# Minibinder variants against the acyl-CoA thioesterase YbgC

The target is the acyl-CoA thioesterase YbgC from Pseudoruegeria.

Target sequence: MDLPFLRPLSPELLAAQGVPGAFRYGLADRVRFQEVDALLHANNVAYVAWFETLRTRYLRDTGILDCFDGFPAFVVAEQTVRYRAPLLLDQPYVAAGRTVRVGRSSFSQEYVLMAEGRLCAEGSAQMVYLDPQSGKGRPLPEAARRIFIERDGAEG

Starting binder, 89 residues: GEEGDRVATIKVRTIDGDDPTRPSVVSVELTASEWPEYTQTTRYERLDDDTWLVTHIFEFENVDPADLSFEVSYAGGELEVLEVRFERR

Modelled complex:
């Protein structure tokens, strides 16, 4: 099986890459030149960007974005990355994510980053659906909540 | 060296017409002679209509802190950095 870049991986491909079974959505890519430092290691900021891409594509591909009128203002309240092993220029990786909790105006996700069958990073993000005028959280559409819960079994 | 957390606190002001998610582009890059294992937690707190506090907490395991270098960076010209504070805890 070819490992397609930036397209949702099948369950079989996810398992073949060592992604834990709880993660049902993942994307493959490779480390790009602009993402590495002088030692050809991907810098810490690149991992954050990879998880952001994963999160955005998850929201699009699951249909959650379609539940909103226009692009929703999601802001990161908090995010965490545990860096376990470096990635090098041109190294292929798989980033996988799942939604673990859905609140009234928020959702929380967990991420893993796999390369060569090894867990290289773990991450999490707490996201808030924001009214940009007031700065307050807005309720998630019920249709979006259903997708979060049905897709990953998120607590909600 | 000894283990210790590092905390970078960056206060920024958004400039005219900015996306409310703009503070997420403020980052702290780590440079080290050897790649450490660590956890980086980032928090975003709105202080005012146009000001934000971005906090990066680095938790290292078995790394000599003297070999680490931190650099604040951001994308675009749409932010004004008001204050940068680095502390050791």
């Amino acid at each position: 099986m070819d490992l397609p870049f930036l397209r949702p991986l099948s369950p079989e491909l996810l398992a073949a890459q060592g992604v834990p079974g709880a993660f049902r959505y993942g994307l493959a890519d490779r480390v790009r030149f602009q993402e590495v430092d002088a030692l050809l290691h991907a810098n810490n900021v690149a991992y954050v960007a990879w998880f952001e891409t994963l999160r955005t594509r998850y929201l699009r591909d699951t249909g959650i974005l379609d539940c909103f009128d226009g692009f929703p203002a999601f802001v990161v309240a908090e995010q965490t990355v545990r860096y376990r092993a470096p990635l090098l220029l041109d190294q292929p990786y798989v980033a996988a994510g799942r939604t673990v909790r859905v609140g009234r105006s928020s959702f929380s996700q967990e991420y893993v980053l796999m390369a060569e069958g090894r867990l290289c990073a773990e991450g999490s993000a707490q996201m808030v659906y924001l009214d940009p005028q007031s700065g307050k959280g807005r309720p998630l559409p019920e249709a979006a909540r259903r997708i979060f819960i049905e897709r990953d079994g998120a607590e909600g | 060296g000894e283990e210790g957390d590092r905390v970078a606190t960056i206060k920024v002001r958004t400039i005219d017409g900015d996306d409310p998610t703009r503070p997420s582009v403020v980052s702290v890059e780590l440079t080290a002679s050897e790649w450490p294992e660590y956890t980086q937690t980032t928090r975003y707190e709105r202080l005012d209509d146009d000001t934000w506090l971005v906090t990066h907490i680095f938790e290292f395991e078995n790394v000599d802190p003297a070999d680490l270098s931190f650099e604040v960076s951001y994308a675009g010209g749409e932010l004004e950095v008001l204050e940068v504070r680095f502390e050791r805890r």

Every structure and effect on binding described here is a computer prediction, presumably a reasonable guess, and none has been measured.

## The binder's third strand

The replacement R46Y ranks about the same as the starting design. The binder's Arg46, in strand 3, only grazes the target's Pro132 and Gly135, and tyrosine finds no lasting contact there. Elsewhere, the binder's Trp35 loses its packing against the target's His41. The starting design remains the parent, the design on which the next variant is built.

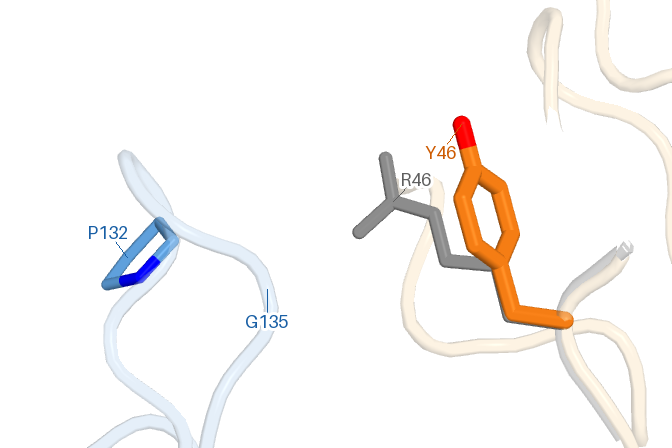
R46Y near the target's Pro132 and Gly135, with the old side chain in gray, the new one in orange and target residues in blue. The close-ups each come from a single predicted structure, whose polar contacts are dashed; the discussion ignores those that don't recur across predictions.

T42I is predicted to strengthen binding. The binder's Thr42 makes a backbone hydrogen bond with the target's Gln79, part of a strand-to-strand pairing. Isoleucine keeps that bond and also packs against Gln79. It is β-branched like threonine, which suits a strand, and its larger nonpolar surface probably covers the glutamine's aliphatic portion better. The binder's Glu37 also gains a salt bridge to the target's Arg84, and its Gln40 now packs on the target's Tyr83. This variant becomes the parent.

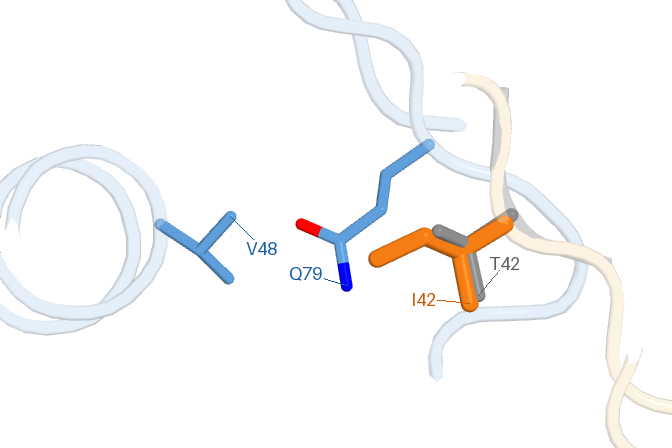
T42I with the target's Val48 and Gln79.

With Y38F, the ranking is essentially unchanged. Tyrosine and phenylalanine at this strand 3 position both pack against the target's Tyr83 and pair with its backbone, so the hydroxyl appears dispensable. The binder's Trp35 trades the target's Ala85 for Asn43, and the bridge from Glu37 to the target's Arg84 disappears. Tyr38 stays.

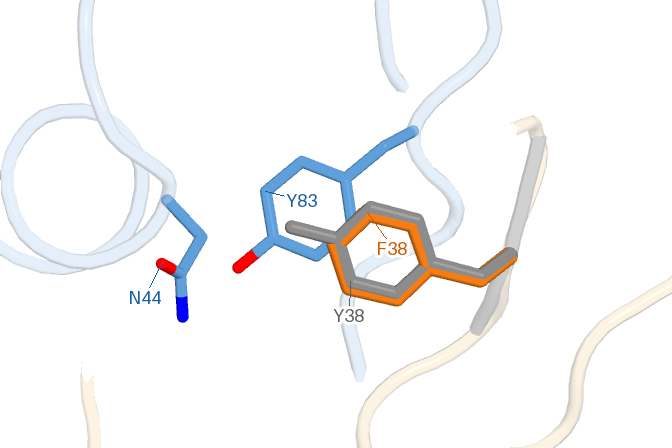
Y38F with the target's Asn44 and Tyr83.

## Around the target's Glu52, Val75 and Gly135

P23S ranks better than the parent. The binder's Pro23 sits in a loop and has no persistent contact with the target. Serine hydrogen bonds to the target's helical Glu52 through both backbone and side chain. Proline has neither a backbone NH nor a hydroxyl to offer a carboxylate, which likely explains the gain.

The binder's nearby Thr21 also begins to pack on the target's Val76 and hydrogen bond to its backbone, while the bridge from Glu37 to the target's Arg84 is lost. The new parent carries T42I and P23S.

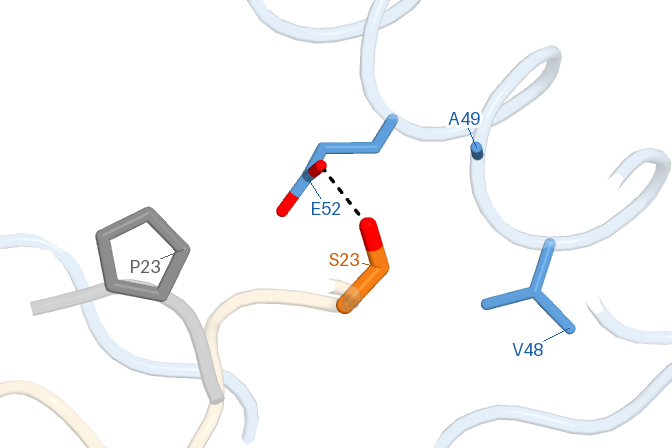
P23S, with the old binder overlaid on the new pose, beside the target's Val48, Ala49 and Glu52.

R46K makes no appreciable difference to predicted binding. In this parent the binder's Arg46 rests against the target's Gly135, and lysine keeps the charge but gives up that contact. Since tyrosine was also tolerated, the position seems to contribute little. Arg46 is retained.

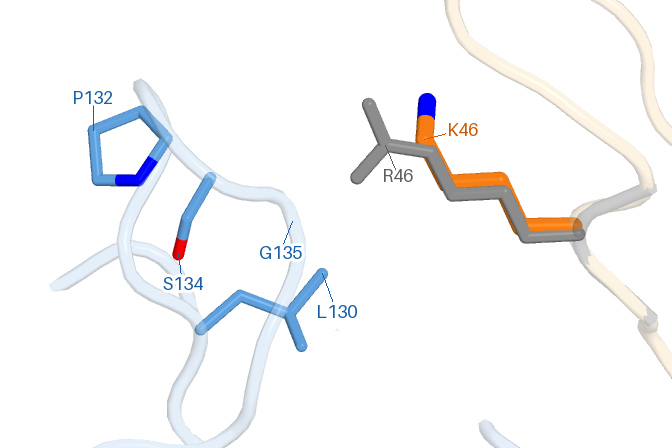
R46K near the target's Leu130, Pro132, Ser134 and Gly135.

D19W is predicted to weaken binding. The binder's loop residue Asp19 only brushes the target's Phe74 and Val75, whereas tryptophan packs against Val75, Val76 and Leu130 and hydrogen bonds to the Val76 backbone. The binder's Arg22, Val25 and Val26 also pick up contacts, with the target's Glu52, Val45 and Asn44 respectively.

However, the binder's Thr21 loses its own hydrogen bond to Val76, and Ser23 loses its bonds to Glu52. The bulky ring seems to rearrange the loop, and the added packing apparently cannot make up for the polar contacts it displaces. The parent keeps Asp19.

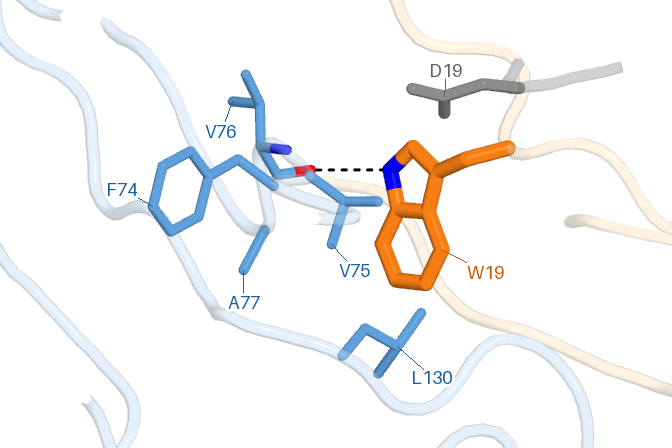
D19W with the target's Phe74, Val75, Val76, Ala77 and Leu130.

## The outer strands and the interface around Gln79 and Leu39

T14V ranks level with the parent. Valine has much the same shape as threonine, with a methyl in place of the hydroxyl, and at this position in the binder's first strand neither stays in contact with the target. The replacement is not carried forward.

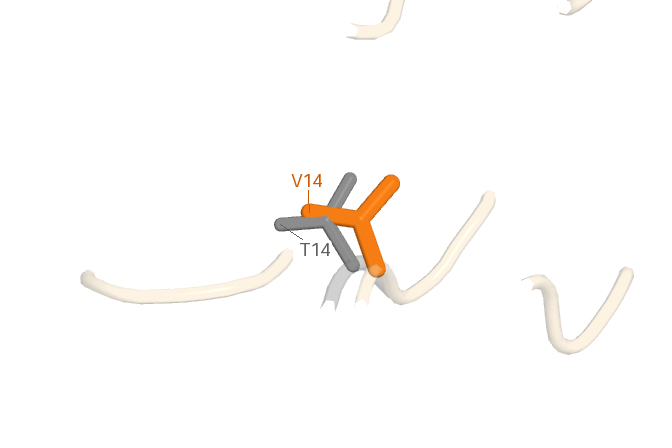
T14V, with no target residue close enough to be drawn.

For E71T, predicted binding also holds steady. The replacement removes a negative charge from the binder's fifth strand and introduces a side chain that suits β structure, but neither residue engages the target. Glu71 stays.

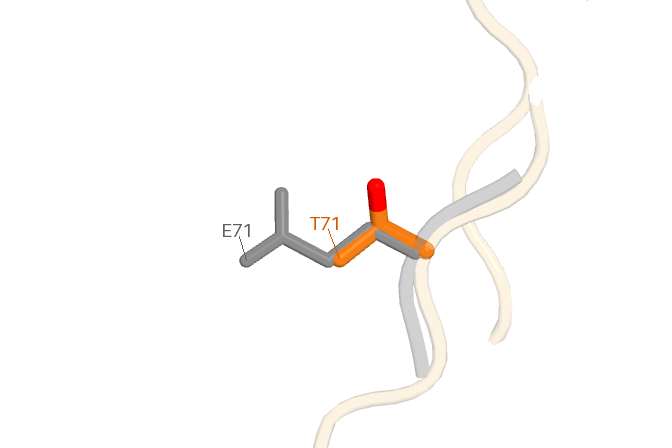
E71T, with no target residue near enough to show.

I42M ranks no better or worse than the parent. Methionine preserves the backbone bond and the packing that the binder's Ile42 has with the target's Gln79, and its longer chain also reaches the target's Val48. The extra reach brings no evident benefit, suggesting that nonpolar cover for Gln79 matters more than the exact shape providing it. Ile42 remains.

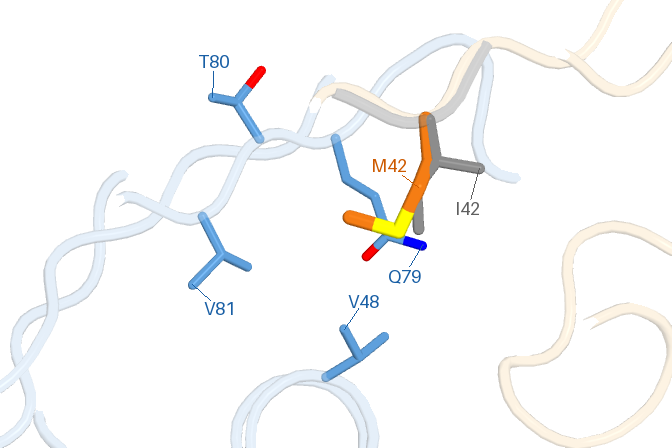
I42M with the target's Val48, Gln79, Thr80 and Val81.

S33N leaves the ranking where it was. Serine and asparagine in this binder loop both make only glancing contact with the target's Leu39, so the amide has no apparent partner to hydrogen bond with. The parent keeps Ser33.

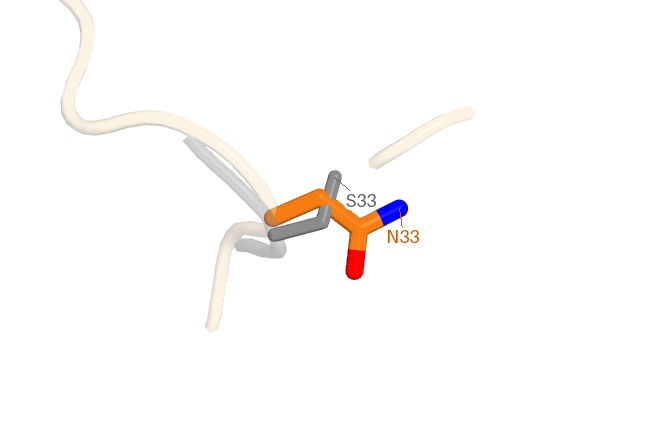
S33N, with no target residue drawn because none is close enough.

## The binder's loops

R22I ranks worse than the parent. The binder's Arg22 lies just within reach of the target's Glu52, while isoleucine packs against the target's Phe74 instead, and the neighboring Ser23 loses its side-chain hydrogen bond to Glu52. Farther away, the binder's Trp35 gains a hydrogen bond to the target's His41 and loses Ala85, and Glu37 regains its bridge to the target's Arg84.

As with D19W, new hydrophobic packing in this loop comes with a poorer hold on Glu52, a plausible cause of the decline. Removing a positive charge near that glutamate may also contribute. Arg22 is kept.

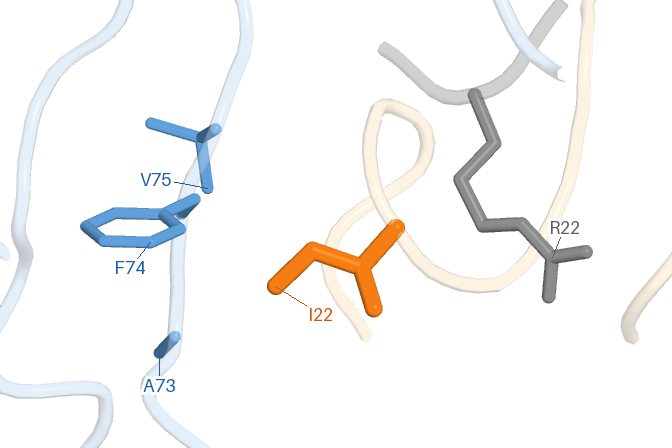
R22I, with the old binder overlaid on the new pose, beside the target's Ala73, Phe74 and Val75.

E61Q has little effect on predicted binding. Neutral glutamine loses the salt bridge that the binder's Glu61 makes with the target's Arg82, and forms no stable contact in its place. Meanwhile the binder's Glu37 bridges to the target's Arg84. Either that compensates or the original ion pair is worth little. Glu61 stays in the parent.

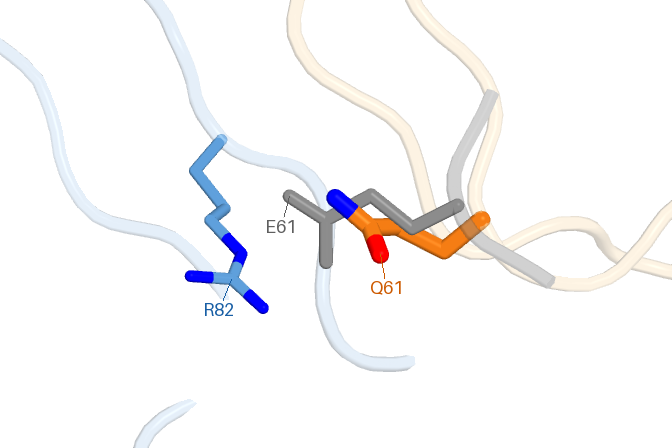
E61Q with the target's Arg82.

Predicted binding weakens with T21H. Like the binder's Thr21, histidine packs against the target's Val75 and Val76 and hydrogen bonds to the Val76 backbone, so the contacts do not account for the result. The larger ring may simply fit this part of the loop less comfortably. Thr21 is retained.

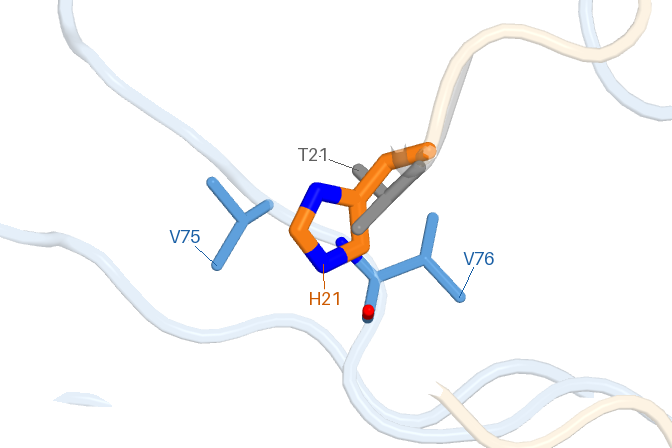
T21H with the target's Val75 and Val76.

W35P ranks about even with the parent. The binder's Trp35 spreads across the target's His41, Tyr83, Arg84, Ala85 and Pro86, and proline keeps only the contact with His41. The contacts offer no reason why so much packing can be lost without a penalty. Proline might stiffen the loop usefully, or the tryptophan may contribute less than its size suggests. The parent keeps Trp35.

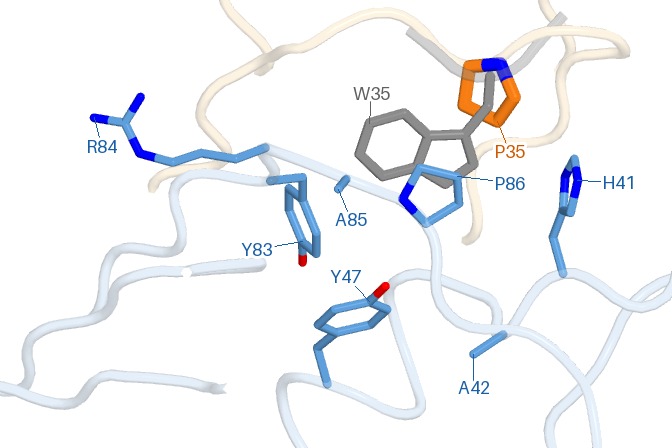
W35P with the target's His41, Ala42, Tyr47 and Tyr83 through Pro86.

## The paired strand and its neighbors

R43K produces no clear shift in rank. The binder's Arg43 lies against the target's Glu78 and forms a salt bridge with it. Lysine keeps the packing and the positive charge but not the bridge, while the binder's Tyr44 adds packing on the target's Ala77. This particular ion pair appears optional. Arg43 remains.

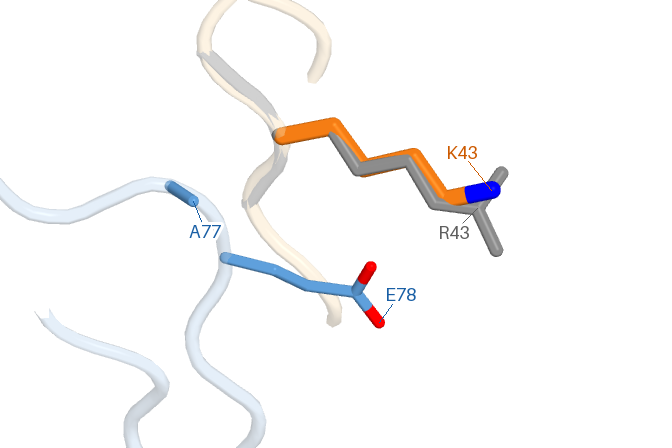
R43K with the target's Ala77 and Glu78.

With E37D, predicted binding is much as before. In the parent, the binder's Glu37 packs against the target's Arg84 from the loop leading into strand 3. The shorter aspartate forms a salt bridge with the target's Arg82 instead. Either acid seems able to find a partner on this basic patch, and Glu37 is kept.

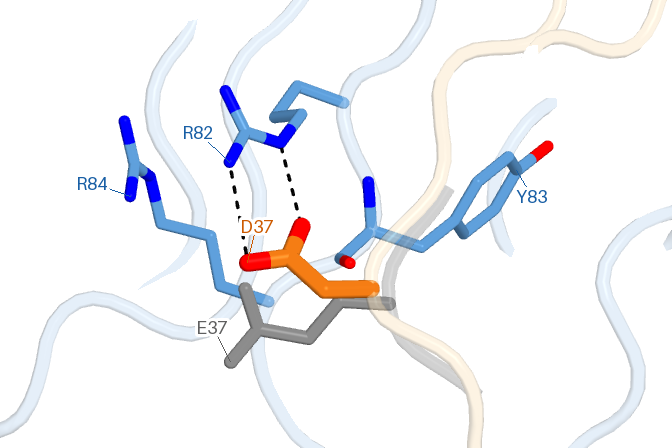
E37D with the target's Arg82, Tyr83 and Arg84.

Y38F, now made on the parent containing Ser23, again ranks about the same. Phenylalanine preserves the packing and backbone pairing with the target's Tyr83, though the binder's Trp35 loses contact with the target's His41. The hydroxyl looks unimportant in both backgrounds, and the parent is unchanged.

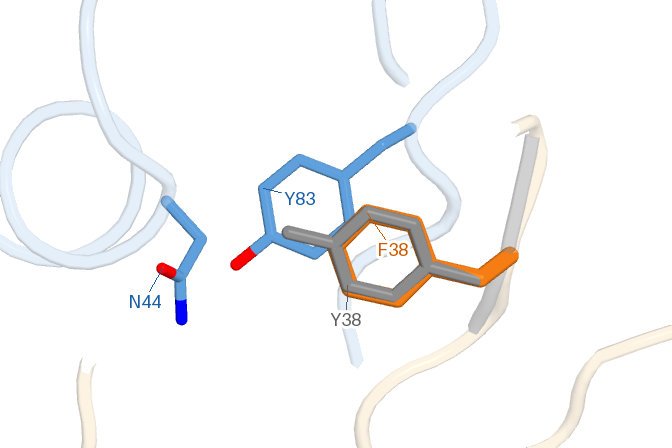
Y38F in the Ser23 background, with the target's Asn44 and Tyr83.

H56F is predicted to strengthen binding. Neither histidine nor phenylalanine at this position in the binder's fourth strand has a sustained contact with the target, so the effect is presumably indirect. The binder's Ser23, Tyr38 and Tyr44 gain packing on the target's Ala49, Asn44 and Ala77 respectively, while its Glu29 loses contact with the target's Val45. A nonpolar ring may pack better within the binder and help position the paired strand. This variant becomes the parent.

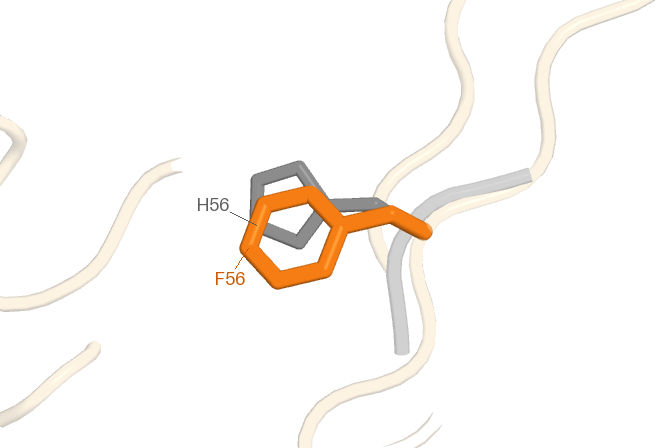
H56F, with no target residue close enough to appear.

## What the target wants from a binder

The best design combines T42I, P23S and H56F. It ranks far better than the starting design, and its interface is predicted with confidence.

Final sequence: GEEGDRVATIKVRTIDGDDPTRSSVVSVELTASEWPEYTQTIRYERLDDDTWLVTFIFEFENVDPADLSFEVSYAGGELEVLEVRFERR

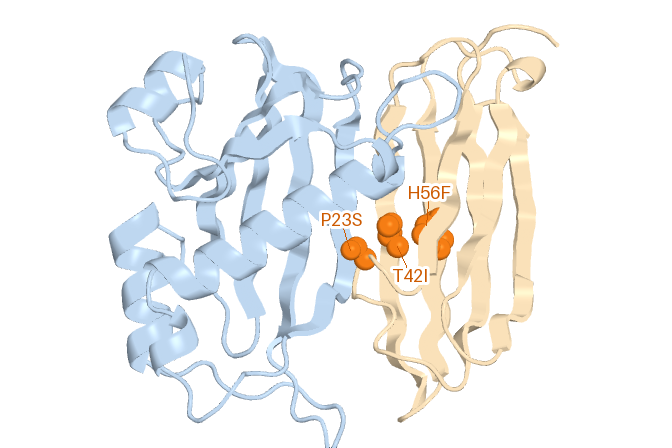
The final complex, with the target in pale blue, the binder in pale orange and the side chains that differ from the start as orange spheres.

The predictions favor a binder that pairs a strand with the target's. The backbones of the binder's Tyr38, Gln40, Ile42 and Tyr44 hydrogen bond to the target's Tyr83, Val81, Gln79 and Ala77 respectively. Along this strand, position 42 does better with nonpolar isoleucine or methionine than with threonine, and position 38 accepts either tyrosine or phenylalanine. The target's Asn44 is also held by the binder's Gln40 side chain and the backbones of Val28 and Leu30, though no variant tests these positions.

The loop spanning binder positions 19 to 23 is the most sensitive region sampled. The predictions favor serine at 23 to donate hydrogen bonds to the target's Glu52, compact threonine at 21 against the target's Val75 and Val76, and keeping Asp19 and Arg22. Away from direct contact, phenylalanine is preferred to histidine at binder position 56.

Individual salt bridges to the target's Glu78, Arg82 and Arg84 appear negotiable, as does the broad packing of the binder's Trp35. What the predictions disfavor is histidine at 21, and hydrophobic replacements at 19 or 22 that gain packing at the expense of the loop's hydrogen bonds.